# Reading a Nanobody Interface on a DUF6881 Domain, Edit by Edit

The eye goes first to a tryptophan on one of the target's strands, a broad aromatic surface with charged and greasy neighbours close by. The target is a DUF6881 domain-containing protein from *Zooshikella ganghwensis*, and the binder is a nanobody, a single antibody domain that grips mainly through its CDR loops. Structures and outcomes alike are computed, not measured: the effect of each edit is inferred from how a structure prediction model scores the interface.

Target sequence: MNYIKARWLHSDKDYPYLIYSEFSEDRYETRKVEVFYNNEYGFASEYKHTAKTRLGLAPIPSIQELQSNPEFEVGILTKEQFENIWITAINQ

Starting nanobody sequence: QVQLVESGGGLVQAGGSLRLSCAASGFTSYPYYMYWYRQAPGKEREWVAAIDVIWAGAEYADSVKGRFTISRDNAKNTVYLQMNSLKPEDTAVYYCYVYDDDDYWGQGTQVTVSA

In silico complex, binder last:
């Protein structure tokens, strides 16, 4: 499993500004957390999701592709860092 | 209200290229995924490509892999389908599709590929 955090640089308050993703070796998301400007958390997994958040249907682009995209500031997470955000999101 | 408007269809010779656009408006929240489907005369509508609006990750039907490229420009709320190496069997009406609590379909744009 791989873990990333992205700050999505945009001005539209209806979109999340932070995205945390867990994805498999084939780069399909298995869990996701999104943070919205009102500090609401969205989450998604195979079994459960909040209204605004869904797992991607396509593989996540490579880290190099994401880092070259001016819309994102992307970093790698540890599993523990992702789990902390996940627990926060599901307990909202 | 959500509206999807396709454009860029037309008549092209086999081996040629076309670029389709789908302009989206009226969302109460961002679309999660945007899709292209197509329907040839007398056939069922079939999935062609999908894009994750957030990550820009893409998936393709086997019949179009390596020839078609889906992309997006969120500043314009627009998704593109670049179609290269077109074949007569790509002849169809191409539809943009979004799921956002309900199914939303565009009206479609005709692509005709002549031999």
């Amino acid at each position: 499993m791989n873990y990333i955090k992205a700050r999505w640089l945009h001005s539209d308050k209806d979109y999340p500004y932070l995205i945390y993703s867990e994805f498999s070796e084939d780069r399909y998301e298995t869990r996701k957390v999104e943070v919205f400007y009102n500090n609401e958390y969205g989450f998604a997994s195979e079994y459960k999701h909040t209204a605004k958040t869904r797992l991607g249907l396509a593989p996540i682009p490579s880290i190099q592709e994401l880092q070259s995209n001016p819309e994102f500031e992307v970093g790698i997470l540890t599993k523990e860092q992702f789990e902390n955000i996940w627990i926060t999101a599901i307990n909202q | 209200q959500v509206q999807l408007v396709e454009s860029g269809g037309g008549l092209v010779q086999a081996g040629g290229s076309l670029r389709l656009s789908c302009a989206a408006s009226g969302f109460t929240s961002y679309p999660y995924y945007m899709y292209w489907y197509r329907q040839a005369p007398g056939k069922e509508r079939e999935w062609v490509a999908a894009i994750d609006v957030i990550w820009a990750g893409a998936e393709y039907a086997d019949s179009v892999k390596g020839r078609f490229t889906i992309s997006r420009d969120n500043a314009k709320n627009t998704v593109y389908l670049q179609m290269n190496s077109l074949k007569p069997e790509d002849t169809a009406v191409y539809y943009c599709y979004v799921y956002d609590d309900d199914d939303y379909w565009g009206q479609g744009t005709q692509v005709t590929v002549s031999a």

Numbering is sequential along each chain, not an antibody scheme. The tryptophan is the target's W8, and the binder's I54 packs against it. Next door, the binder's W55 fills a greasy pocket lined by the target's I4, A6, I19, I60, L66 and F72, and hydrogen-bonds to the target's E29. Binder tyrosines Y30, Y32, Y33 and Y35, all in CDR1, cover the target's loops around Y15 and from K52 to L57. In CDR2, binder E59 reaches the target's Y28, A58 and P59, while framework residue R72 forms a salt bridge with the target's E71.

Each candidate below carries one or two edits to the working design, which is the best design so far.

## Y30R + I54A

Both edits fall in the CDR loops. Binder Y30 packs on the target's Y15 and P16 and hydrogen-bonds to E34; binder I54 lies against W8. How does the pair fare? Predicted affinity is higher, and the candidate becomes the working design. R30 now forms a salt bridge with the target's D12 and still packs on Y15, while the smaller A54 keeps its contact with W8. A positive charge plausibly suits this acidic patch, but the two edits came together, so neither can claim the gain.

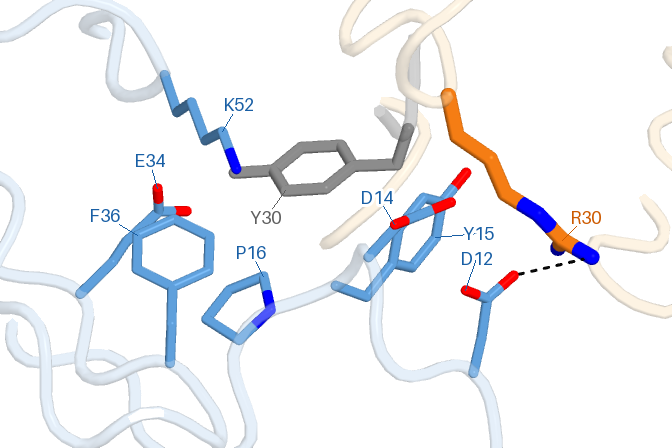
Close-up of Y30R, with the old side chain in gray, the new one in orange and target residues including D12, Y15 and E34 in blue. Here and below, any dashes link polar atoms that lie close in one sampled model; only those that persist from model to model count as bonds in the text.

## R30L

This edit tests the new arginine alone, replacing its charge with a greasy side chain. In the working design, R30 pairs with the target's D12 and packs on Y15. With leucine, the modelled interaction gets weaker, and the working design stays as it was. L30 still packs on Y15 but cannot form the salt bridge. Binder Y32 picks up a hydrogen bond to the target's E34, which apparently does not make up for the lost charge pairing.

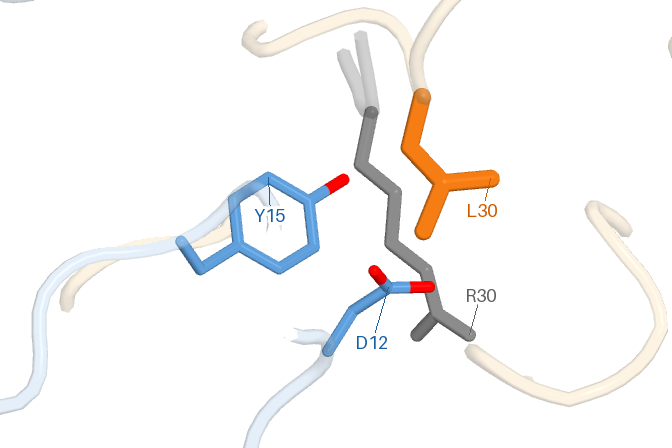
Close-up of R30L beside the target's D12 and Y15.

## G57L + A58L

Two small CDR2 residues become leucines. Binder G57 lies near the target's A58, P59 and P61, and binder A58 lies near the target's A58 and P59, all with only slight contact. By the score this candidate is far inferior, and it is dropped. The model no longer places the binder with confidence, so there are no new contacts to interpret. Added bulk where the chains already run close is a likely cause, though the pair does not show which leucine matters.

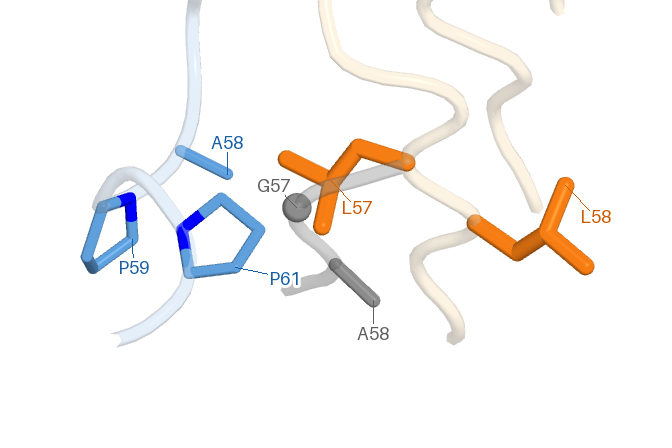
Close-up of G57L and A58L near the target's A58, P59 and P61.

## P31R

Binder P31 sits in CDR1 between two contact residues, yet it only grazes the target's Y15. Replacing it with arginine makes the modelled interaction much stronger, and R31 is carried forward. The backbone of residue 31 now hydrogen-bonds to Y15. Around it, R30 gains a hydrogen bond to the backbone of the target's K52, Y33 gains one to the backbone of A58, and N74 gains one to E71. Proline restricts its own backbone, so removing it may be what lets the loop settle.

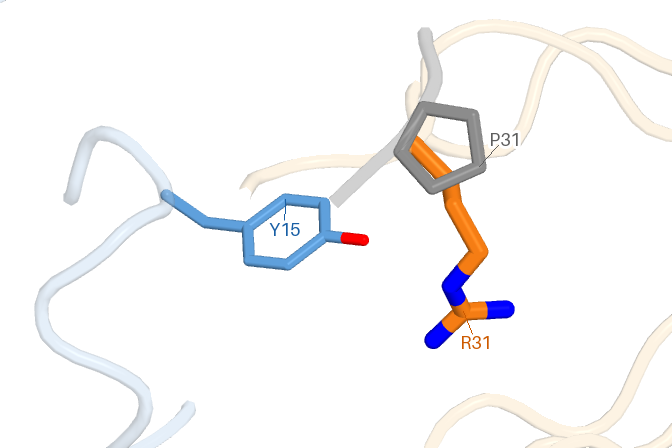
Close-up of P31R beside the target's Y15.

## W55H

Binder W55 is the side chain buried in the pocket of I4, A6, I19, I60, L66 and F72, with its hydrogen bond to E29. Histidine is also aromatic, but smaller and more polar. Predicted affinity is much lower, and W55 stays. The predicted placement becomes unreliable, so the new contacts cannot be read. Histidine probably fills and greases this pocket too poorly to hold the binder in place.

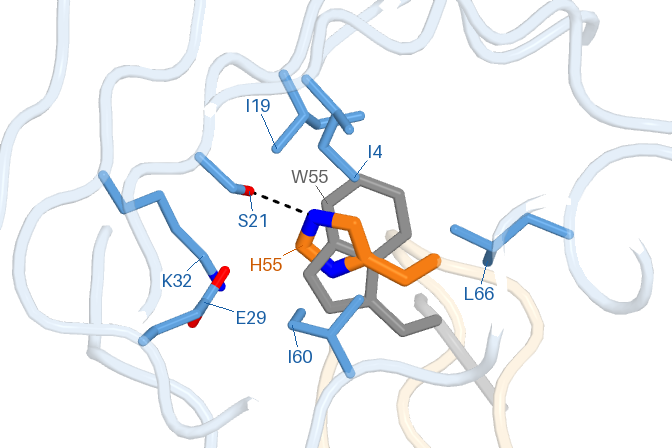
Close-up of W55H among target residues including I4, I19, E29, I60 and L66.

## T28R + Y32E

Binder T28 merely brushes the target's D14. Binder Y32 does more, packing on K52 and R54 and hydrogen-bonding to the backbone of K52. Together the edits give a candidate that is inferior by the score, and the working design stands. R28 adds no firm contact with D14, and E32 keeps only its packing on R54. Losing the tyrosine's contacts with K52 is a reasonable explanation, but T28R cannot be ruled out as a contributor.

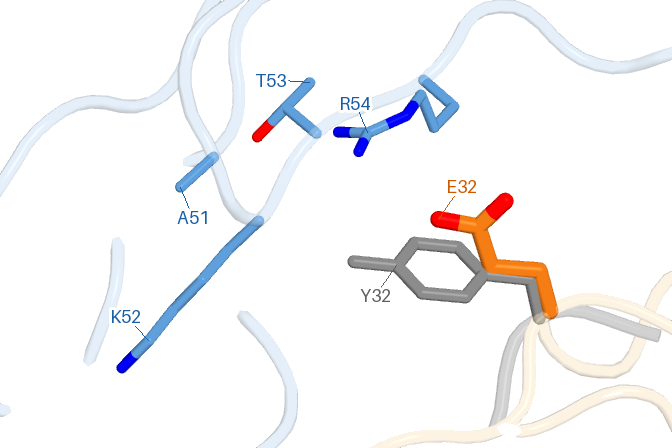
Close-up of Y32E beside the target's A51, K52, T53 and R54.

## Y33E

Binder Y33 packs on the target's G56 and L57 and hydrogen-bonds to the backbone of L57 and A58. Glutamate swaps the ring for a negative charge. The modelled interaction gets much weaker, and Y33 is kept. E33 holds on to L57 but loses the bond to A58, and the whole pose shifts: R30 trades E34 for D12, while R31 pairs with E34. A charged side chain is probably a poor match for this largely uncharged stretch.

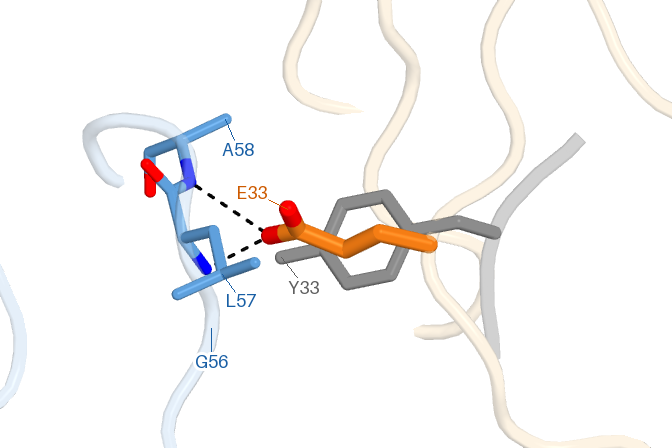
Close-up of Y33E beside the target's G56, L57 and A58.

## Y33M

The same tyrosine now becomes methionine, which is greasy but has no hydroxyl. Predicted affinity is lower, though the drop is smaller than with glutamate, and the working design is again unchanged. M33 packs on the target's L57 and A58, but both backbone hydrogen bonds are gone, and R30 loses its contacts with P16, E34 and K52. Grease alone seems not to be enough here; the tyrosine's polar end appears to count as well.

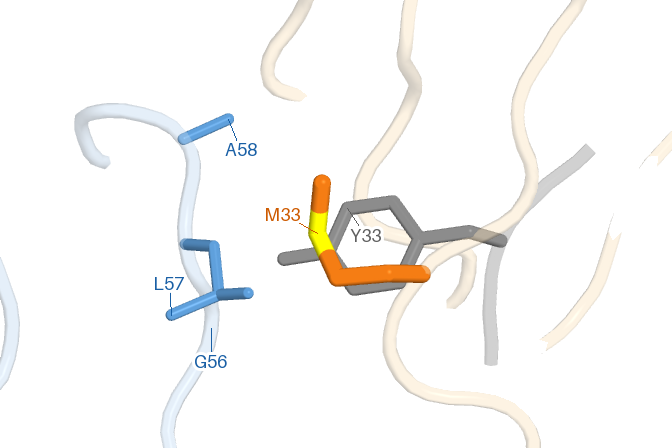
Close-up of Y33M beside the target's G56, L57 and A58.

## R31V

Binder R31 meets the target's Y15 through its backbone, so this edit asks how much the side chain matters. Valine proves inferior by the score, and R31 remains. The backbone hydrogen bond to Y15 survives. What disappears lies elsewhere: Y33's bond to the backbone of A58 and N74's packing on E71. The contacts at position 31 itself do not explain the drop.

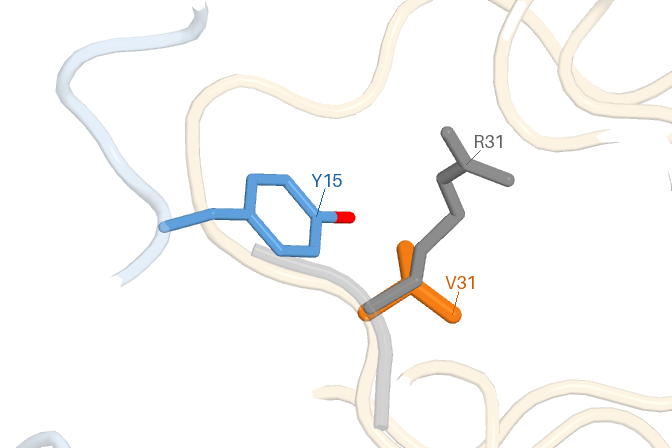
Close-up of R31V beside the target's Y15.

## R30V

By now binder R30 packs on the target's D14, Y15 and P16, forms a salt bridge with E34 and hydrogen-bonds to the backbone of K52, despite K52's like charge. With valine in its place, the modelled interaction gets far weaker, and the edit is rejected. V30 still packs on D14 and Y15 but makes none of the polar contacts, and the neighbouring backbone bond from R31 to Y15 is lost too. As with leucine, the missing positive charge is the likeliest reason.

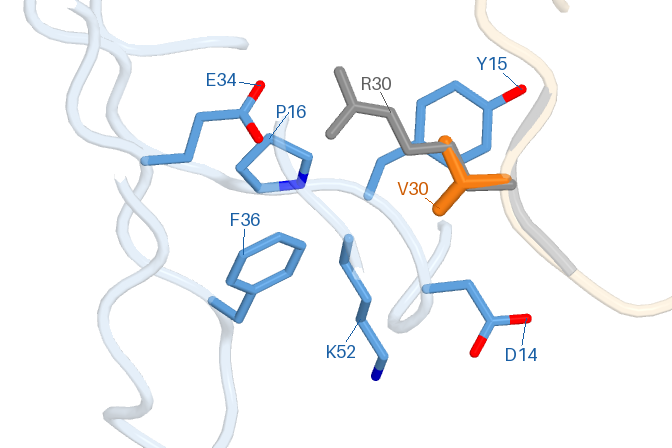
Close-up of R30V among target residues including D14, Y15, P16, E34 and K52.

## V53I + E59V

Both edits are in CDR2. Binder V53 packs on the target's Y15, while binder E59 hydrogen-bonds to Y28 and packs on A58 and P59. The candidate is superior by the score, and both edits join the working design. I53 still packs on Y15. V59 gives up Y28 and P59 but keeps A58, so the contact list shrinks even as the prediction improves. An uncharged side chain may suit A58 better, but the contacts do not settle it, nor do they separate the two edits.

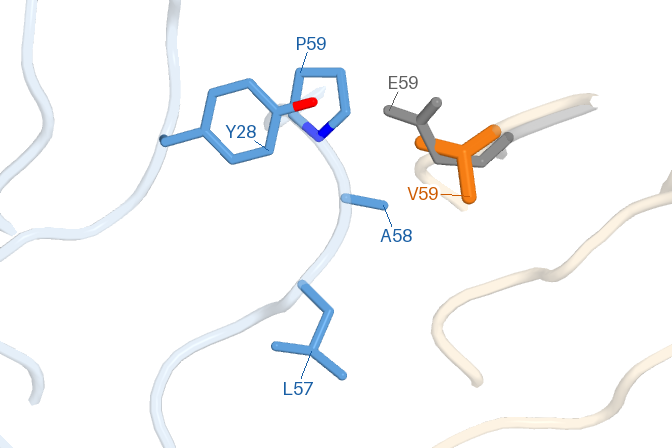
Close-up of E59V beside the target's Y28, L57, A58 and P59.

## R31I

Position 31 returns, this time with isoleucine replacing the arginine whose backbone bonds to the target's Y15. Predicted affinity is higher, and I31 is carried forward. The backbone bond stays. Nearby, R30 packs on P16 again, Y32 reaches T53 and Y35 reaches L57, although Y33 loses its bond to the backbone of L57. Isoleucine is a close relative of valine, which fell short in an earlier working design; the changed surroundings or the extra carbon could account for the difference.

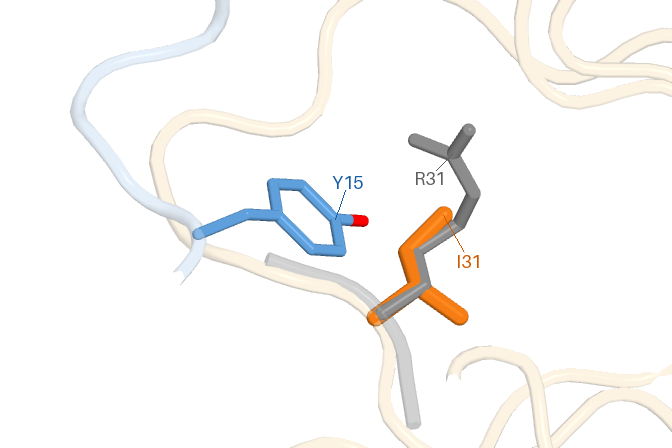
Close-up of R31I beside the target's Y15.

## G57L

Here the glycine edit is tried without its earlier partner. Binder G57 lies lightly against the target's A58, P59 and P61. The modelled interaction gets much weaker, and G57 stays. L57 does pack on the target's A58 and P61, yet I31 loses its backbone bond to Y15 and Y33 loses G56. The leucine's bulk probably gains local contact at the expense of the surrounding fit.

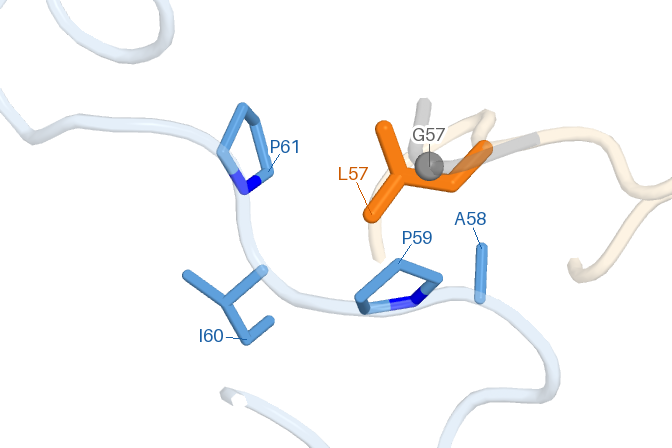
Close-up of G57L beside the target's A58, P59, I60 and P61.

## I53P + D102G

Binder I53 now sits only loosely near the target's W8 and Y15, and D102, in CDR3, has no steady contact with the target. The pair is far inferior by the score and goes no further. P53 lies about where I53 did, but I31 loses its backbone bond to Y15, and D52 no longer packs on G56 and L57. Proline's rigidity may disturb the loop, although D102G came along and could share the blame.

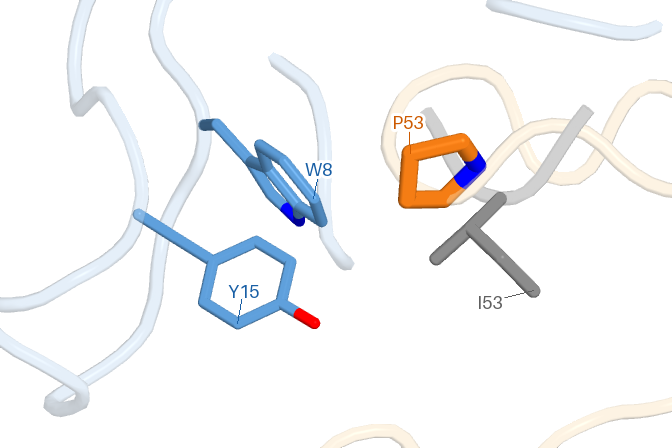
Close-up of I53P beside the target's W8 and Y15.

## S29K

Binder S29 skims the target's D14, an acidic residue that a lysine might be expected to attract. Predicted affinity is essentially unchanged, so the working design keeps its serine. K29 makes no steady contact with the target. The attraction is never realised in the model, which fits the flat result.

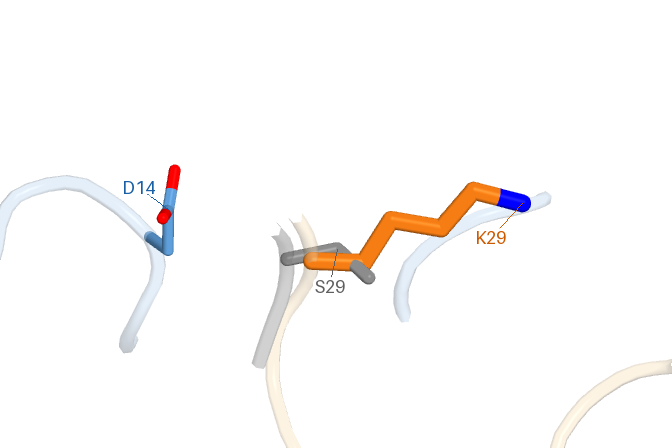
Close-up of S29K near the target's D14.

## Y33T + D52A

Binder Y33 hydrogen-bonds to the backbone of the target's L55 and packs on G56 and L57. Binder D52 packs on the same two residues and hydrogen-bonds to the backbone of L57 and A58. With both trimmed, the modelled interaction gets much weaker, and the edits are discarded. T33 packs only on L57, and A52 hardly meets A58. A new salt bridge from binder D100 to the target's R54 does not compensate. Lost hydrogen bonds are the likely cause, with the share of each edit unknown.

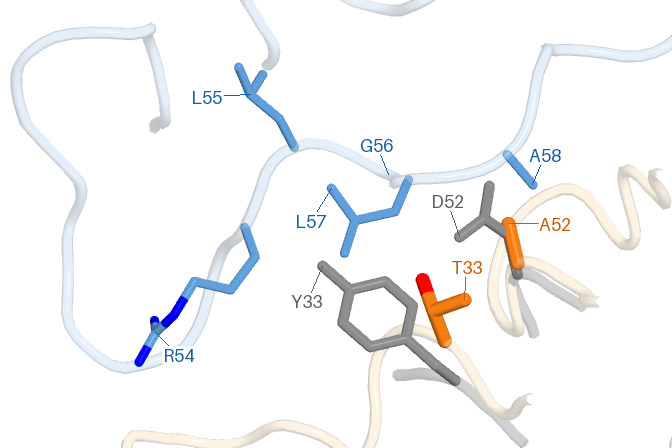
Close-up of Y33T and D52A beside the target's R54, L55, G56, L57 and A58.

## A54R + V59F

Binder A54 packs on the target's W8, and V59 packs on the target's A58. Both give way to much larger side chains. Predicted affinity is far lower, and the working design stands. The model finds no reliable placement, so the new contacts stay unknown. Excess bulk is a fair suspicion at either position, but the pair cannot say which edit does the harm.

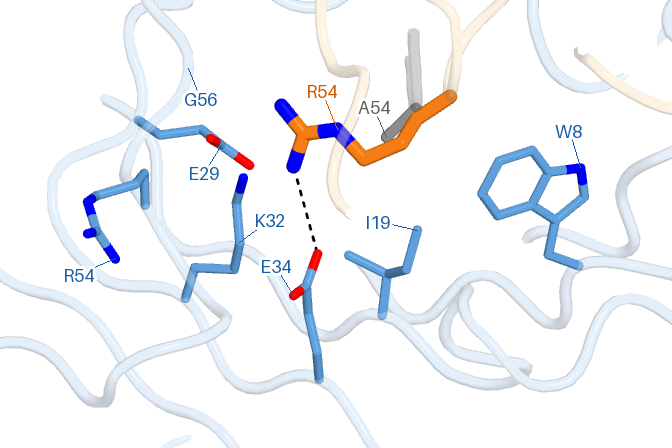
Close-up of A54R among target residues including W8, E29, K32 and E34.

## The best design

The best design is therefore the one reached with R31I. It differs from the start by Y30R, P31I, V53I, I54A and E59V, and its predicted affinity is much higher than the starting design's.

Best design sequence: QVQLVESGGGLVQAGGSLRLSCAASGFTSRIYYMYWYRQAPGKEREWVAAIDIAWAGAVYADSVKGRFTISRDNAKNTVYLQMNSLKPEDTAVYYCYVYDDDDYWGQGTQVTVSA

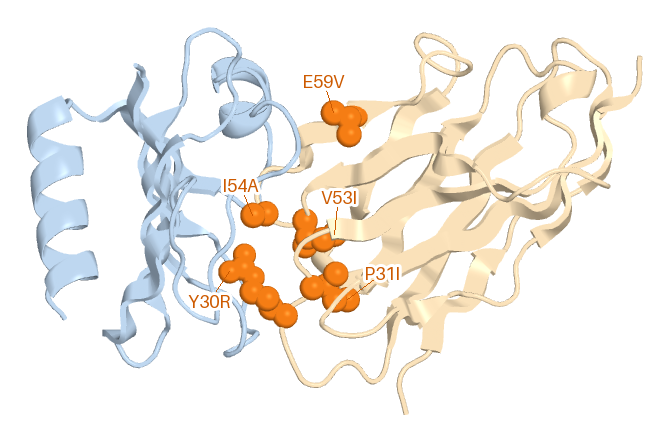
The whole complex, with the target in pale blue, the binder in pale orange and the side chains that differ from the start as orange spheres.

## What this target wants from a binder

The predictions favor a large, greasy aromatic at binder position 55, filling the pocket beside the target's W8; histidine is a poor substitute. At position 30 they favor arginine, which can pair with the acidic D12 or E34, since both leucine and valine cost predicted affinity.

Position 33 favors tyrosine, which combines a ring with hydrogen bonding along the target's L55 to A58 stretch. Glutamate and methionine each do worse alone, and threonine does worse alongside D52A. That pairing hints that D52 also matters, without proving it. Y32 likewise looks worth keeping, though its only test included T28R.

Position 31 works mainly through its backbone. Moving from proline to arginine helps, and isoleucine later improves on arginine, but valine's earlier setback warns that the side chain and its surroundings still count.

Close to the target, the predictions favor restraint. Glycine at 57 should stay, since leucine hurts even alone. Alanine at 54 and valine at 59 sit in the best design, but each was tested only in pairs, so the case against bulk there is suggestive. The same doubt covers isoleucine at 53 and the warning against proline. Position 29 appears indifferent to lysine: a charge placed near an opposite one helps only if it makes contact.